Mutating a nanobody against a cupin domain

The target was an (S)-ureidoglycine aminohydrolase cupin domain-containing protein from Pseudomonadota.

Target sequence: MSQIKIEHNPSEERLQELGVSGWEIWEKEVSKFPIDFDETECAYVLDGEILVTPAGGEPVRILPGDLVVFPAGLDSQWEVVKPLRKHYSYDFPDGI

Starting nanobody, numbered sequentially along the chain: QVQLVESGGGLVQAGDSLRVSCAGSGFFSSLRLVGWFRQAPGKEREFVASIRRSGITNYADSVRGRFTISRDNAESMMYLQMNSLKPEDTAVYYCAAAPLYTSLYDNPEIYDYWGQGTQVTVSS

Predicted structure:
Amino acid sequence: MSQIKIEHNPSEERLQELGVSGWEIWEKEVSKFPIDFDETECAYVLDGEILVTPAGGEPVRILPGDLVVFPAGLDSQWEVVKPLRKHYSYDFPDGI
Amino acid sequence: QVQLVESGGGLVQAGDSLRVSCAGSGFFSSLRLVGWFRQAPGKEREFVASIRRSGITNYADSVRGRFTISRDNAESMMYLQMNSLKPEDTAVYYCAAAPLYTSLYDNPEIYDYWGQGTQVTVSS
């Protein structure tokens, strides 16, 4: 089942094991746009707030401290509610 | 940070071919969508072509069949091969990139990184 997965406030040890600090950072101002994922992305939100609505689904709110998996094949609408700063990776360890 | 630098522009005659290049620095592999826009004097910046890291391409109707976009992720390069050039293709060509997959490939506001442009001039 291709759903957005959220782990709220993972431990620092877990983030270190995943290598999150080495992932790229993306920042985005308040805006709305679609994202249709060709690849699975894992992200860790440092600051901001987004609402991500899967096609045919309900909005999912994502906040600082969330470790999130956006599965390949997901078509979504994003609303950046507060300016976003997140780590992201398309090459992350299994087990998330 | 990502920096984009265009090259390969110049003066050519109608009917000629020209290849412009975009060199990416930093995290080019994170750029899931890259593309070309162009701006002629007195006109708004317009979409030319885009390519996703997955290989999916899109073209403006005015260039379809004449222009080919490609990318080389290993070398952090994107290219635009422009064949059968017309005077109407005269413009500054900008490469642009975003670290996301989106259907808004032709909306310049979705792109986070931009080059400074390279001039292409097609004389009749």
């Amino acid at each position: 089942m291709s759903q957005i997965k959220i782990e709220h406030n993972p431990s620092e040890e877990r983030l270190q094991e995943l290598g999150v600090s080495g992932w790229e950072i993306w920042e985005k101002e308040v805006s709305k746009f679609p994202i249709d994922f060709d690849e699975t992305e894992c992200a860790y939100v440092l600051d901001g707030e987004i609402l991500v609505t899967p096609a045919g689904g309900e909005p999912v709110r994502i906040l600082p401290g969330d470790l999130v998996v956006f599965p390949a094949g997901l078509d979504s609408q994003w609303e950046v509610v507060k300016p976003l700063r997140k780590h992201y990776s398309y090459d992350f360890p299994d087990g998330i | 940070q990502v920096q984009l630098v265009e090259s390969g522009g110049g003066l050519v005659q109608a009917g000629d071919s020209l290849r412009v290049s975009c060199a990416g620095s930093g995290f080019f592999s994170s750029l899931r969508l890259v593309g070309w826009f162009r701006q002629a004097p007195g006109k708004e910046r317009e979409f030319v072509a885009s390519i996703r890291r997955s290989g999916i391409t899109n073209y403006a109707d005015s260039v379809r069949g004449r222009f080919t976009i490609s990318r080389d992720n290993a070398e952090s390069m994107m290219y635009l091969q422009m064949n059968s050039l017309k005077p109407e293709d005269t413009a500054v060509y900008y490469c642009a990139a975003a670290p996301l997959y989106t259907s808004l490939y032709d909306n310049p506001e979705i792109y986070d990184y931009w080059g400074q442009g390279t001039q292409v001039t097609v004389s009749s």

Every structure and effect on binding described here was computed, so each is a plausible estimate and none is a measurement.

Carrying Ser30→Tyr + Leu100→Phe, the binder was predicted to bind better than the starting design, the first baseline. In CDR1, Ser30 had only grazed target Glu24 and Tyr88, whereas tyrosine lay against both, reached Ser89 and Tyr90, and hydrogen-bonded to Ser89. In CDR3, Leu100 had rested on target Trp26, and phenylalanine extended that contact to Phe33 and Ile35. Both rings plausibly covered surface that the smaller side chains had left open, although their contributions could not be separated. This candidate became the baseline.

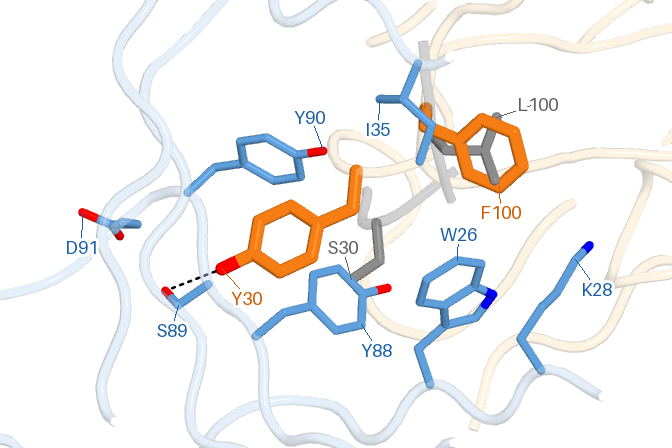
Ser30→Tyr + Leu100→Phe near target Trp26, Ile35 and Tyr88 to Asp91, with old side chains in gray, new ones in orange and target residues in blue. These views use one predicted model apiece and draw its polar contacts as dashes; only those that persist from model to model count as bonds in the text.

Predicted affinity after Phe100→Leu + Asp112→Phe fell sharply. The binder's Asp112, in CDR3, had leaned on target Trp26, hydrogen-bonded to it and formed a salt bridge with Lys28. Phenylalanine could supply neither polar interaction, and leucine shrank the hydrophobic contact at position 100. No reliable complex emerged, so these explanations rested on the old contacts alone.

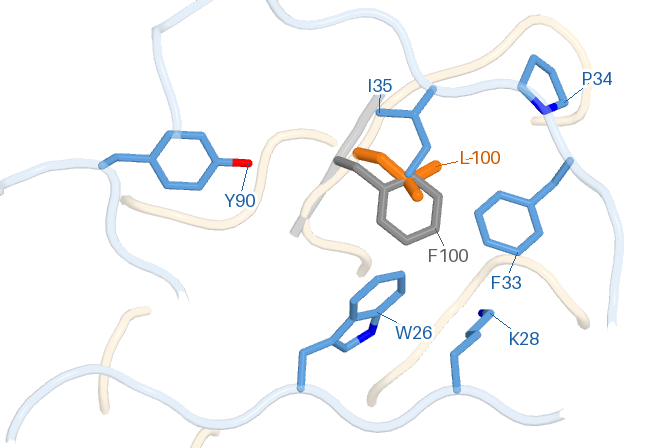
Phe100→Leu, overlaid on the earlier design's pose, near target Trp26, Phe33 and Ile35.

In the Arg32→Asn + Phe100→Val variant, the modelled bond with the target was weaker than in the baseline. Arg32, in CDR1, had formed salt bridges with target Asp38 and Glu39. Neutral asparagine stayed against Tyr90 but offered that acidic loop only a hydrogen bond to Asp38. Valine kept target Trp26 and Ile35 while losing Phe33. Either the lost charge or the shorter reach could have mattered.

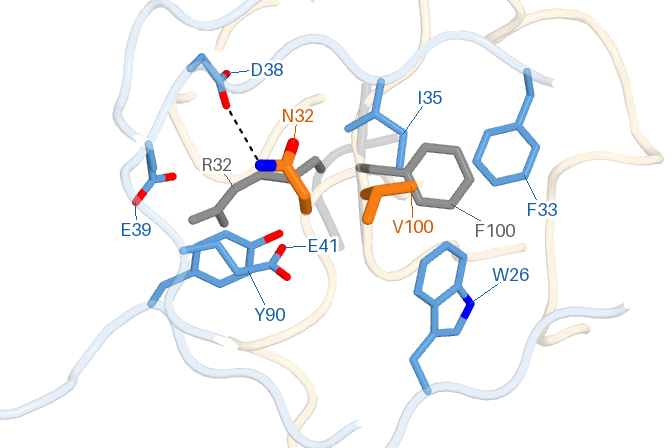
Arg32→Asn + Phe100→Val near target Trp26, Phe33, Ile35, Asp38 and Glu39.

Against the target, the Leu104→Ala + Asp112→Val form was predicted to perform far worse than the baseline. Leu104, in CDR3, had covered target Phe33 and Pro34, but alanine reached only Pro34. Valine still touched target Trp26, without the hydrogen bond or the salt bridge to Lys28, suggesting that nonpolar contact could not replace the aspartate's chemistry.

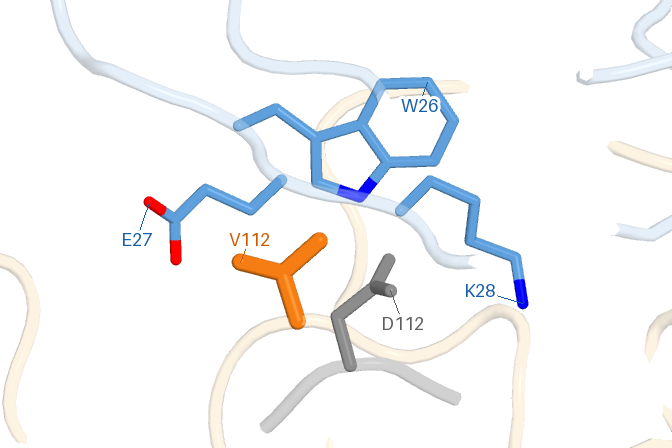
Asp112→Val beside target Trp26, Glu27 and Lys28.

With Phe27→Tyr + Tyr30→Leu introduced, binding was expected to weaken. Position 27, in CDR1, lay against target Glu24 with either ring. Leu30 retained target Glu24 and Tyr88 but gave up Ser89 and Tyr90, including the hydrogen bond. The shorter, purely nonpolar leucine therefore seemed the likelier cause.

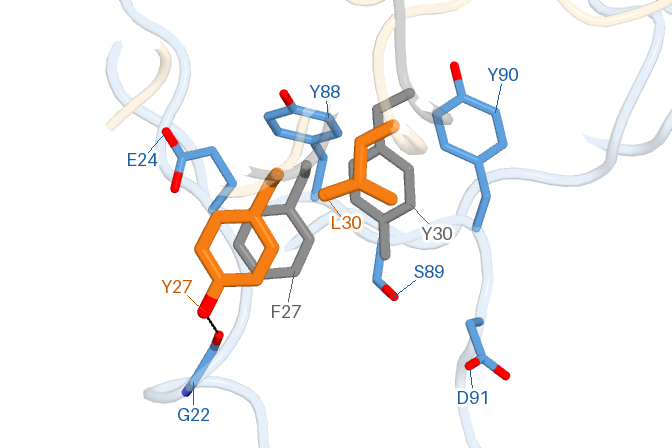
Phe27→Tyr + Tyr30→Leu near target Glu24 and Tyr88 to Asp91.

The Tyr30→Ser + Ile110→Gly variant lost predicted affinity. Serine merely brushed target Tyr88, abandoning the tyrosine's broad footprint. In CDR3, Ile110 had made a backbone hydrogen bond to target Lys28, while glycine held no lasting contact. Glycine has the same backbone groups, so its flexibility may have loosened the loop.

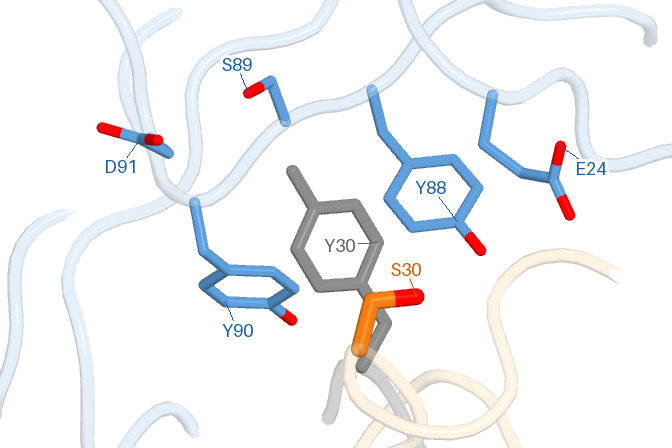
Tyr30→Ser near target Glu24, Tyr88, Ser89 and Tyr90.

Carrying Leu104→Glu + Ile110→Leu, the binder showed improved predicted binding over the baseline. Glu104 kept target Pro34 but released Phe33, while Leu110 settled onto Phe33 in place of the backbone bond to Lys28. Leucine's different branching may have suited that aromatic ring, leaving position 104 free to be polar. Elsewhere, binder Arg52 gained a salt bridge to target Asp36, and binder Arg53 lost one to Glu39. Both mutations joined the baseline.

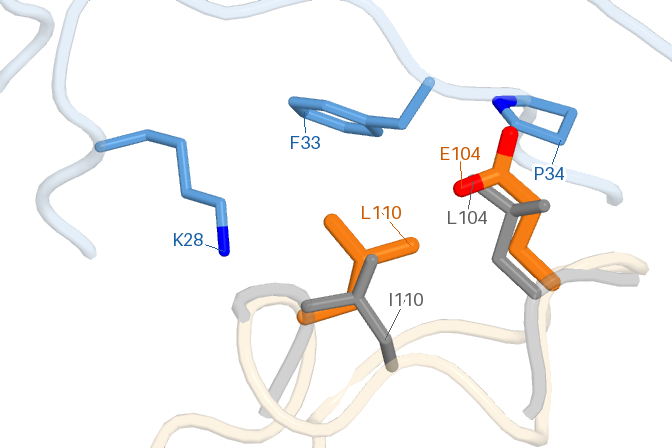
Leu104→Glu + Ile110→Leu beside target Lys28, Phe33 and Pro34.

Computed affinity after Phe100→Leu + Thr102→Leu was greatly reduced. Phe100 had been lying on target Trp26 and Ile35, and Thr102, also in CDR3, had hydrogen-bonded to the backbone of target Pro34. Leucine lacks both the ring of one and the hydroxyl of the other. The candidate had no dependable binding pose, leaving its new contacts unknown.

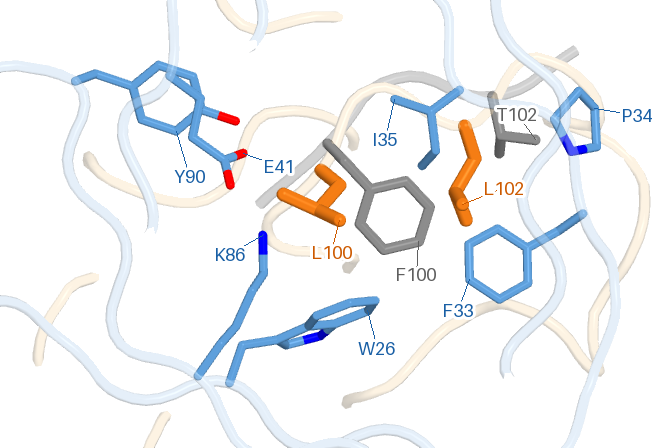
Phe100→Leu + Thr102→Leu near target Trp26, Pro34 and Ile35.

In the Arg32→Gly + Phe100→Leu variant, the predicted bond was far weaker than in the baseline. Glycine removed the side chain that had paired with target Glu39 and rested on Tyr90, while leucine replaced the ring on Trp26 and Ile35. Again the complex could not be placed with confidence. The starting design had held a pose with Leu100, so the accompanying mutations probably contributed.

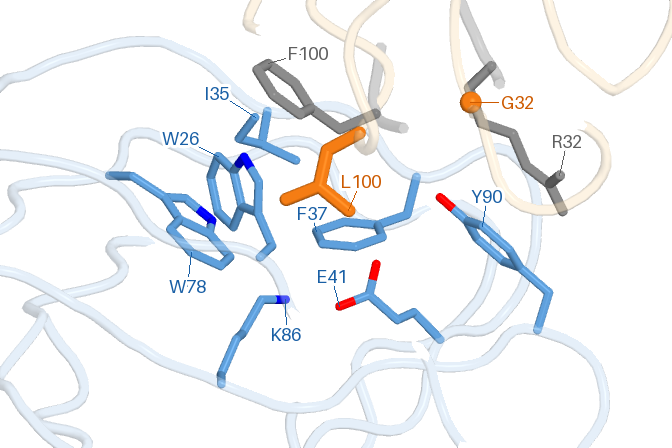
Arg32→Gly + Phe100→Leu near target Trp26, Ile35 and Tyr90.

Against the target, the Arg52→Ser + Arg53→Lys form was computed to perform far better than the baseline. In CDR2, Arg52 had formed salt bridges with target Asp36 and Asp38, and serine made no persistent contact. Lys53 paired with target Glu39, which Arg53 had hardly reached, and binder Arg32 gained a salt bridge to Asp38. Binder Tyr30 also gained a hydrogen bond to the backbone of target Tyr90. Relieving a crowd of arginines perhaps let the remaining charges sit better, though the contacts did not fully explain so large a gain. This became the baseline.

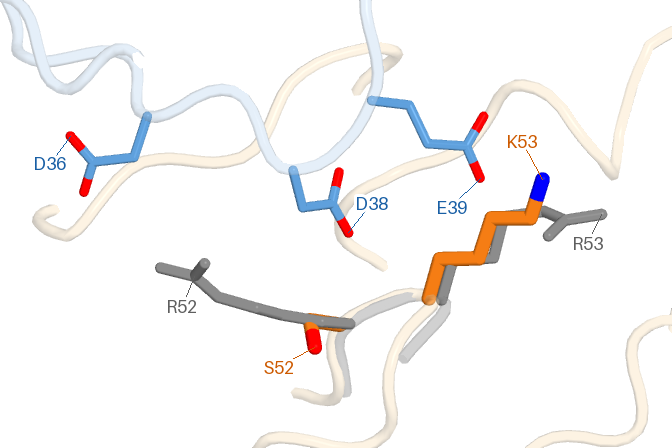
Arg52→Ser + Arg53→Lys beside target Asp36, Asp38 and Glu39.

With Phe100→Met + Ser103→Arg introduced, binding was expected to weaken greatly. Methionine kept target Trp26 and Ile35 but lost Phe33, which Phe100 reached in this baseline. In CDR3, Ser103 had just skimmed target Pro34, whereas arginine lay against it and formed a salt bridge with Asp36. That new charge pair apparently did not offset the lost ring, or brought costs of its own.

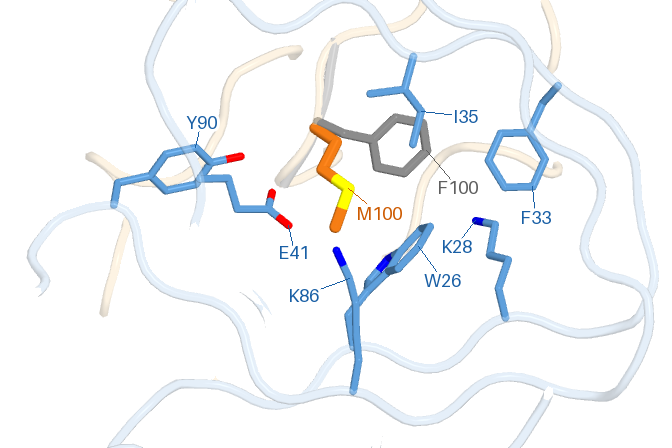
Phe100→Met near target Trp26, Phe33 and Ile35.

The Phe27→Arg + Phe100→Tyr variant roughly kept its predicted affinity. Arg27 stayed against target Glu24 and added a salt bridge to it. Tyr100 retained target Trp26 and Ile35, traded Phe33 for Phe37 and Glu41, and hydrogen-bonded to Glu41 and Lys86. Polar groups must shed water to pair up, which may explain why the added bonds brought no clear gain. The baseline stayed as it was.

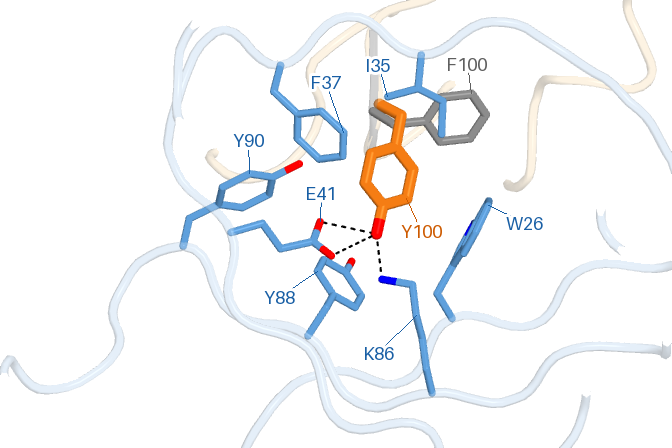
Phe100→Tyr among target Trp26, Ile35, Phe37, Glu41 and Lys86.

Carrying Phe27→Tyr + Pro99→Leu, the binder was severely impaired in predicted binding. Tyr27 added a hydrogen bond to target Glu24. In CDR3, Leu99 preserved the proline's contacts with target Trp26 and Tyr88 and its backbone bond to Tyr90, so local contacts explained little. Binder Asp112 lost its salt bridge to target Lys28, however, hinting that the rigid proline had helped shape the loop.

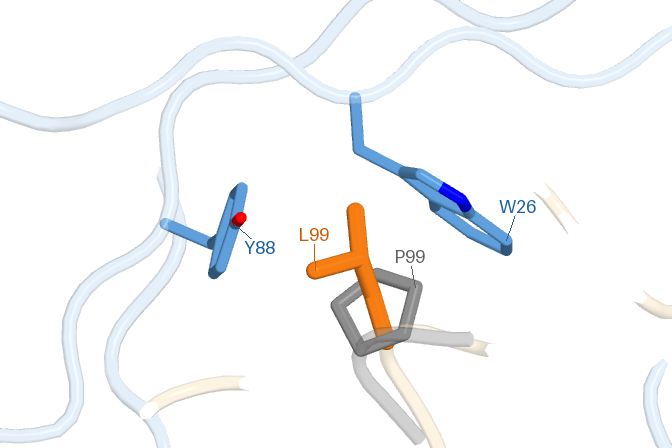
Pro99→Leu beside target Trp26 and Tyr88.

Predicted affinity after Tyr101→Ile + Leu110→Val was reduced. Position 101, in CDR3, kept its backbone-to-backbone hydrogen bond with target Asp36, but isoleucine now pressed a nonpolar side chain against Asp36 and Asp38. The shorter Val110 left target Phe33 and made a backbone bond to Lys28. Either covering acidic groups or uncovering the ring could have been costly.

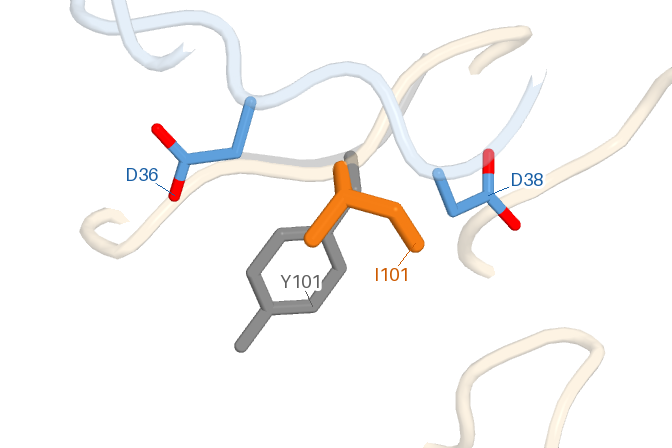
Tyr101→Ile beside target Asp36 and Asp38.

In the Pro99→Leu + Tyr113→Leu variant, the modelled bond was much weaker than in the baseline. Leu99 kept target Trp26 but lost Tyr88 and the backbone bond to Tyr90. At the end of CDR3, Tyr113 had only grazed target Tyr88, and leucine made no stable contact. Binder Asp112 again lost target Lys28, consistent with a structural role for the proline.

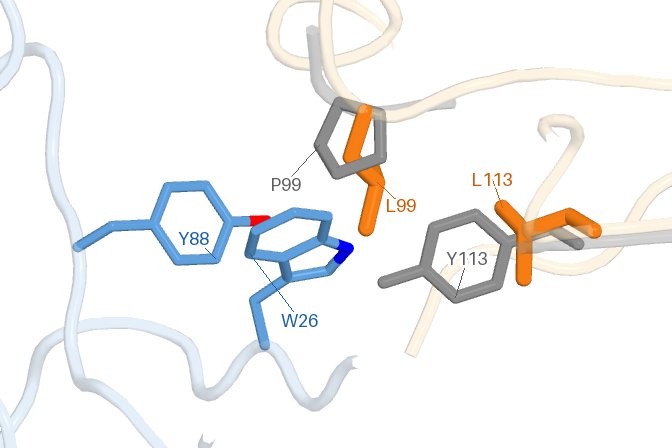
Pro99→Leu + Tyr113→Leu near target Trp26 and Tyr88.

Against the target, the Tyr30→Ser + Ser54→Tyr form was predicted to perform worse than the baseline. Tyr30 had spanned target Glu24 and Tyr88 to Tyr90, hydrogen-bonding to Ser89, Asp91 and the Tyr90 backbone, and serine kept none of this. In CDR2, Tyr54 reached target Asp38 and Glu39 and hydrogen-bonded to Glu39, where Ser54 had been disengaged. The new ring apparently could not repay the loss of the old one.

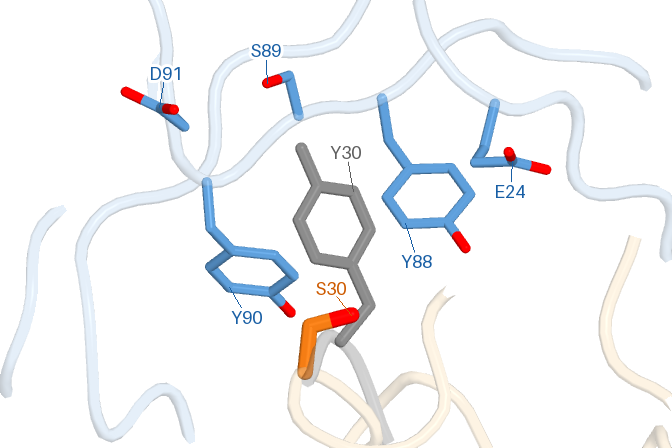
Tyr30→Ser near target Glu24 and Tyr88 to Asp91.

With Tyr30→Phe + Phe100→Val introduced, binding was expected to weaken. Phe30 lay along target Tyr88 to Asp91 but lost Glu24 and all of the tyrosine's hydrogen bonds. Val100 again fell short of target Phe33. The hydroxyl at position 30 plausibly mattered, though the valine prevented a clean test.

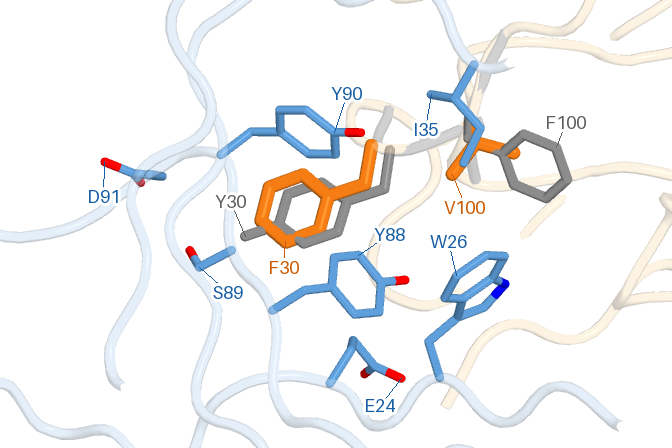
Tyr30→Phe + Phe100→Val near target Glu24, Trp26, Ile35 and Tyr88 to Asp91.

The Tyr30→Glu + Thr102→Leu variant lost a great deal of predicted affinity. Glu30 found no lasting contact, perhaps repelled by target Glu24 and Asp91. Leu102 scarcely met target Pro34 and lacked the threonine's hydrogen bond to its backbone.

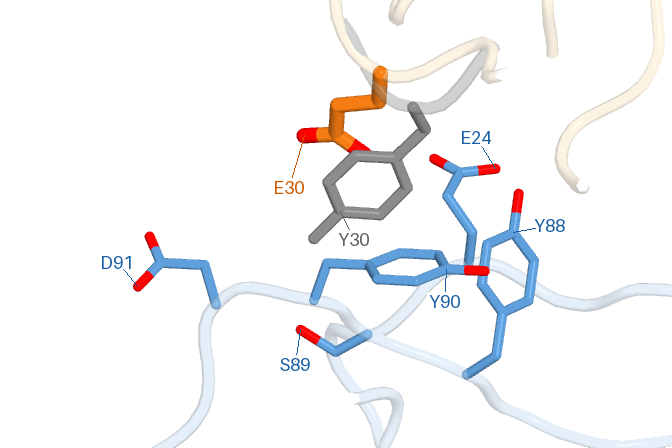
Tyr30→Glu near target Glu24 and Tyr88 to Asp91.

The best design overall carried Ser30→Tyr + Arg52→Ser + Arg53→Lys + Leu100→Phe + Leu104→Glu + Ile110→Leu. It had a confidently modelled interface and was predicted to bind far better than the starting nanobody.

Final sequence: QVQLVESGGGLVQAGDSLRVSCAGSGFFSYLRLVGWFRQAPGKEREFVASISKSGITNYADSVRGRFTISRDNAESMMYLQMNSLKPEDTAVYYCAAAPFYTSEYDNPELYDYWGQGTQVTVSS

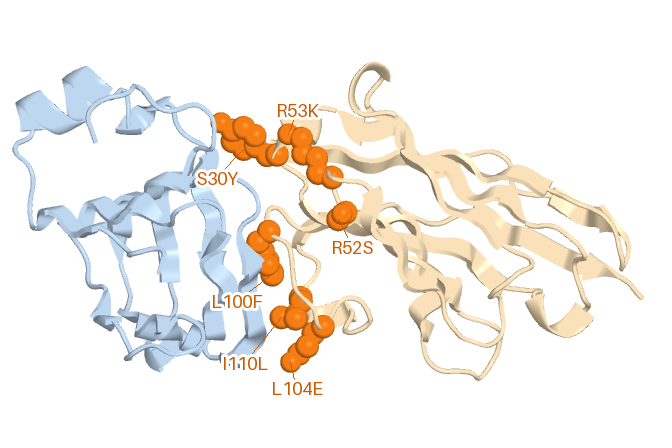
The whole final complex, with the target in pale blue, the binder in pale orange and the side chains that differ from the start as orange spheres.

Because mutations came in pairs, preferences at single positions remained inferences. The predictions favored aromatic rings at two binder positions: tyrosine at 30, for packing and hydrogen bonding along target Tyr88 to Asp91, and phenylalanine, or possibly tyrosine, at 100, over target Trp26 and Ile35. They also favored binder Pro99 against target Trp26 and Tyr88, and binder Leu110 on target Phe33, with glutamate acceptable at binder position 104.

For polar contacts, the predictions favored binder Arg32 and Lys53 facing target Asp38 and Glu39, with a small serine at 52. Binder Asp112 suited target Trp26 and Lys28, while binder Tyr101 and Thr102 bonded to the target backbone at Asp36 and Pro34. They disfavored small, aliphatic or acidic side chains at binder position 30, nonaromatic ones at 100, uncharged ones at 32, nonpolar replacements at 102 and 112, and leucine at 99. Extra salt bridges alone did not reliably improve predicted binding.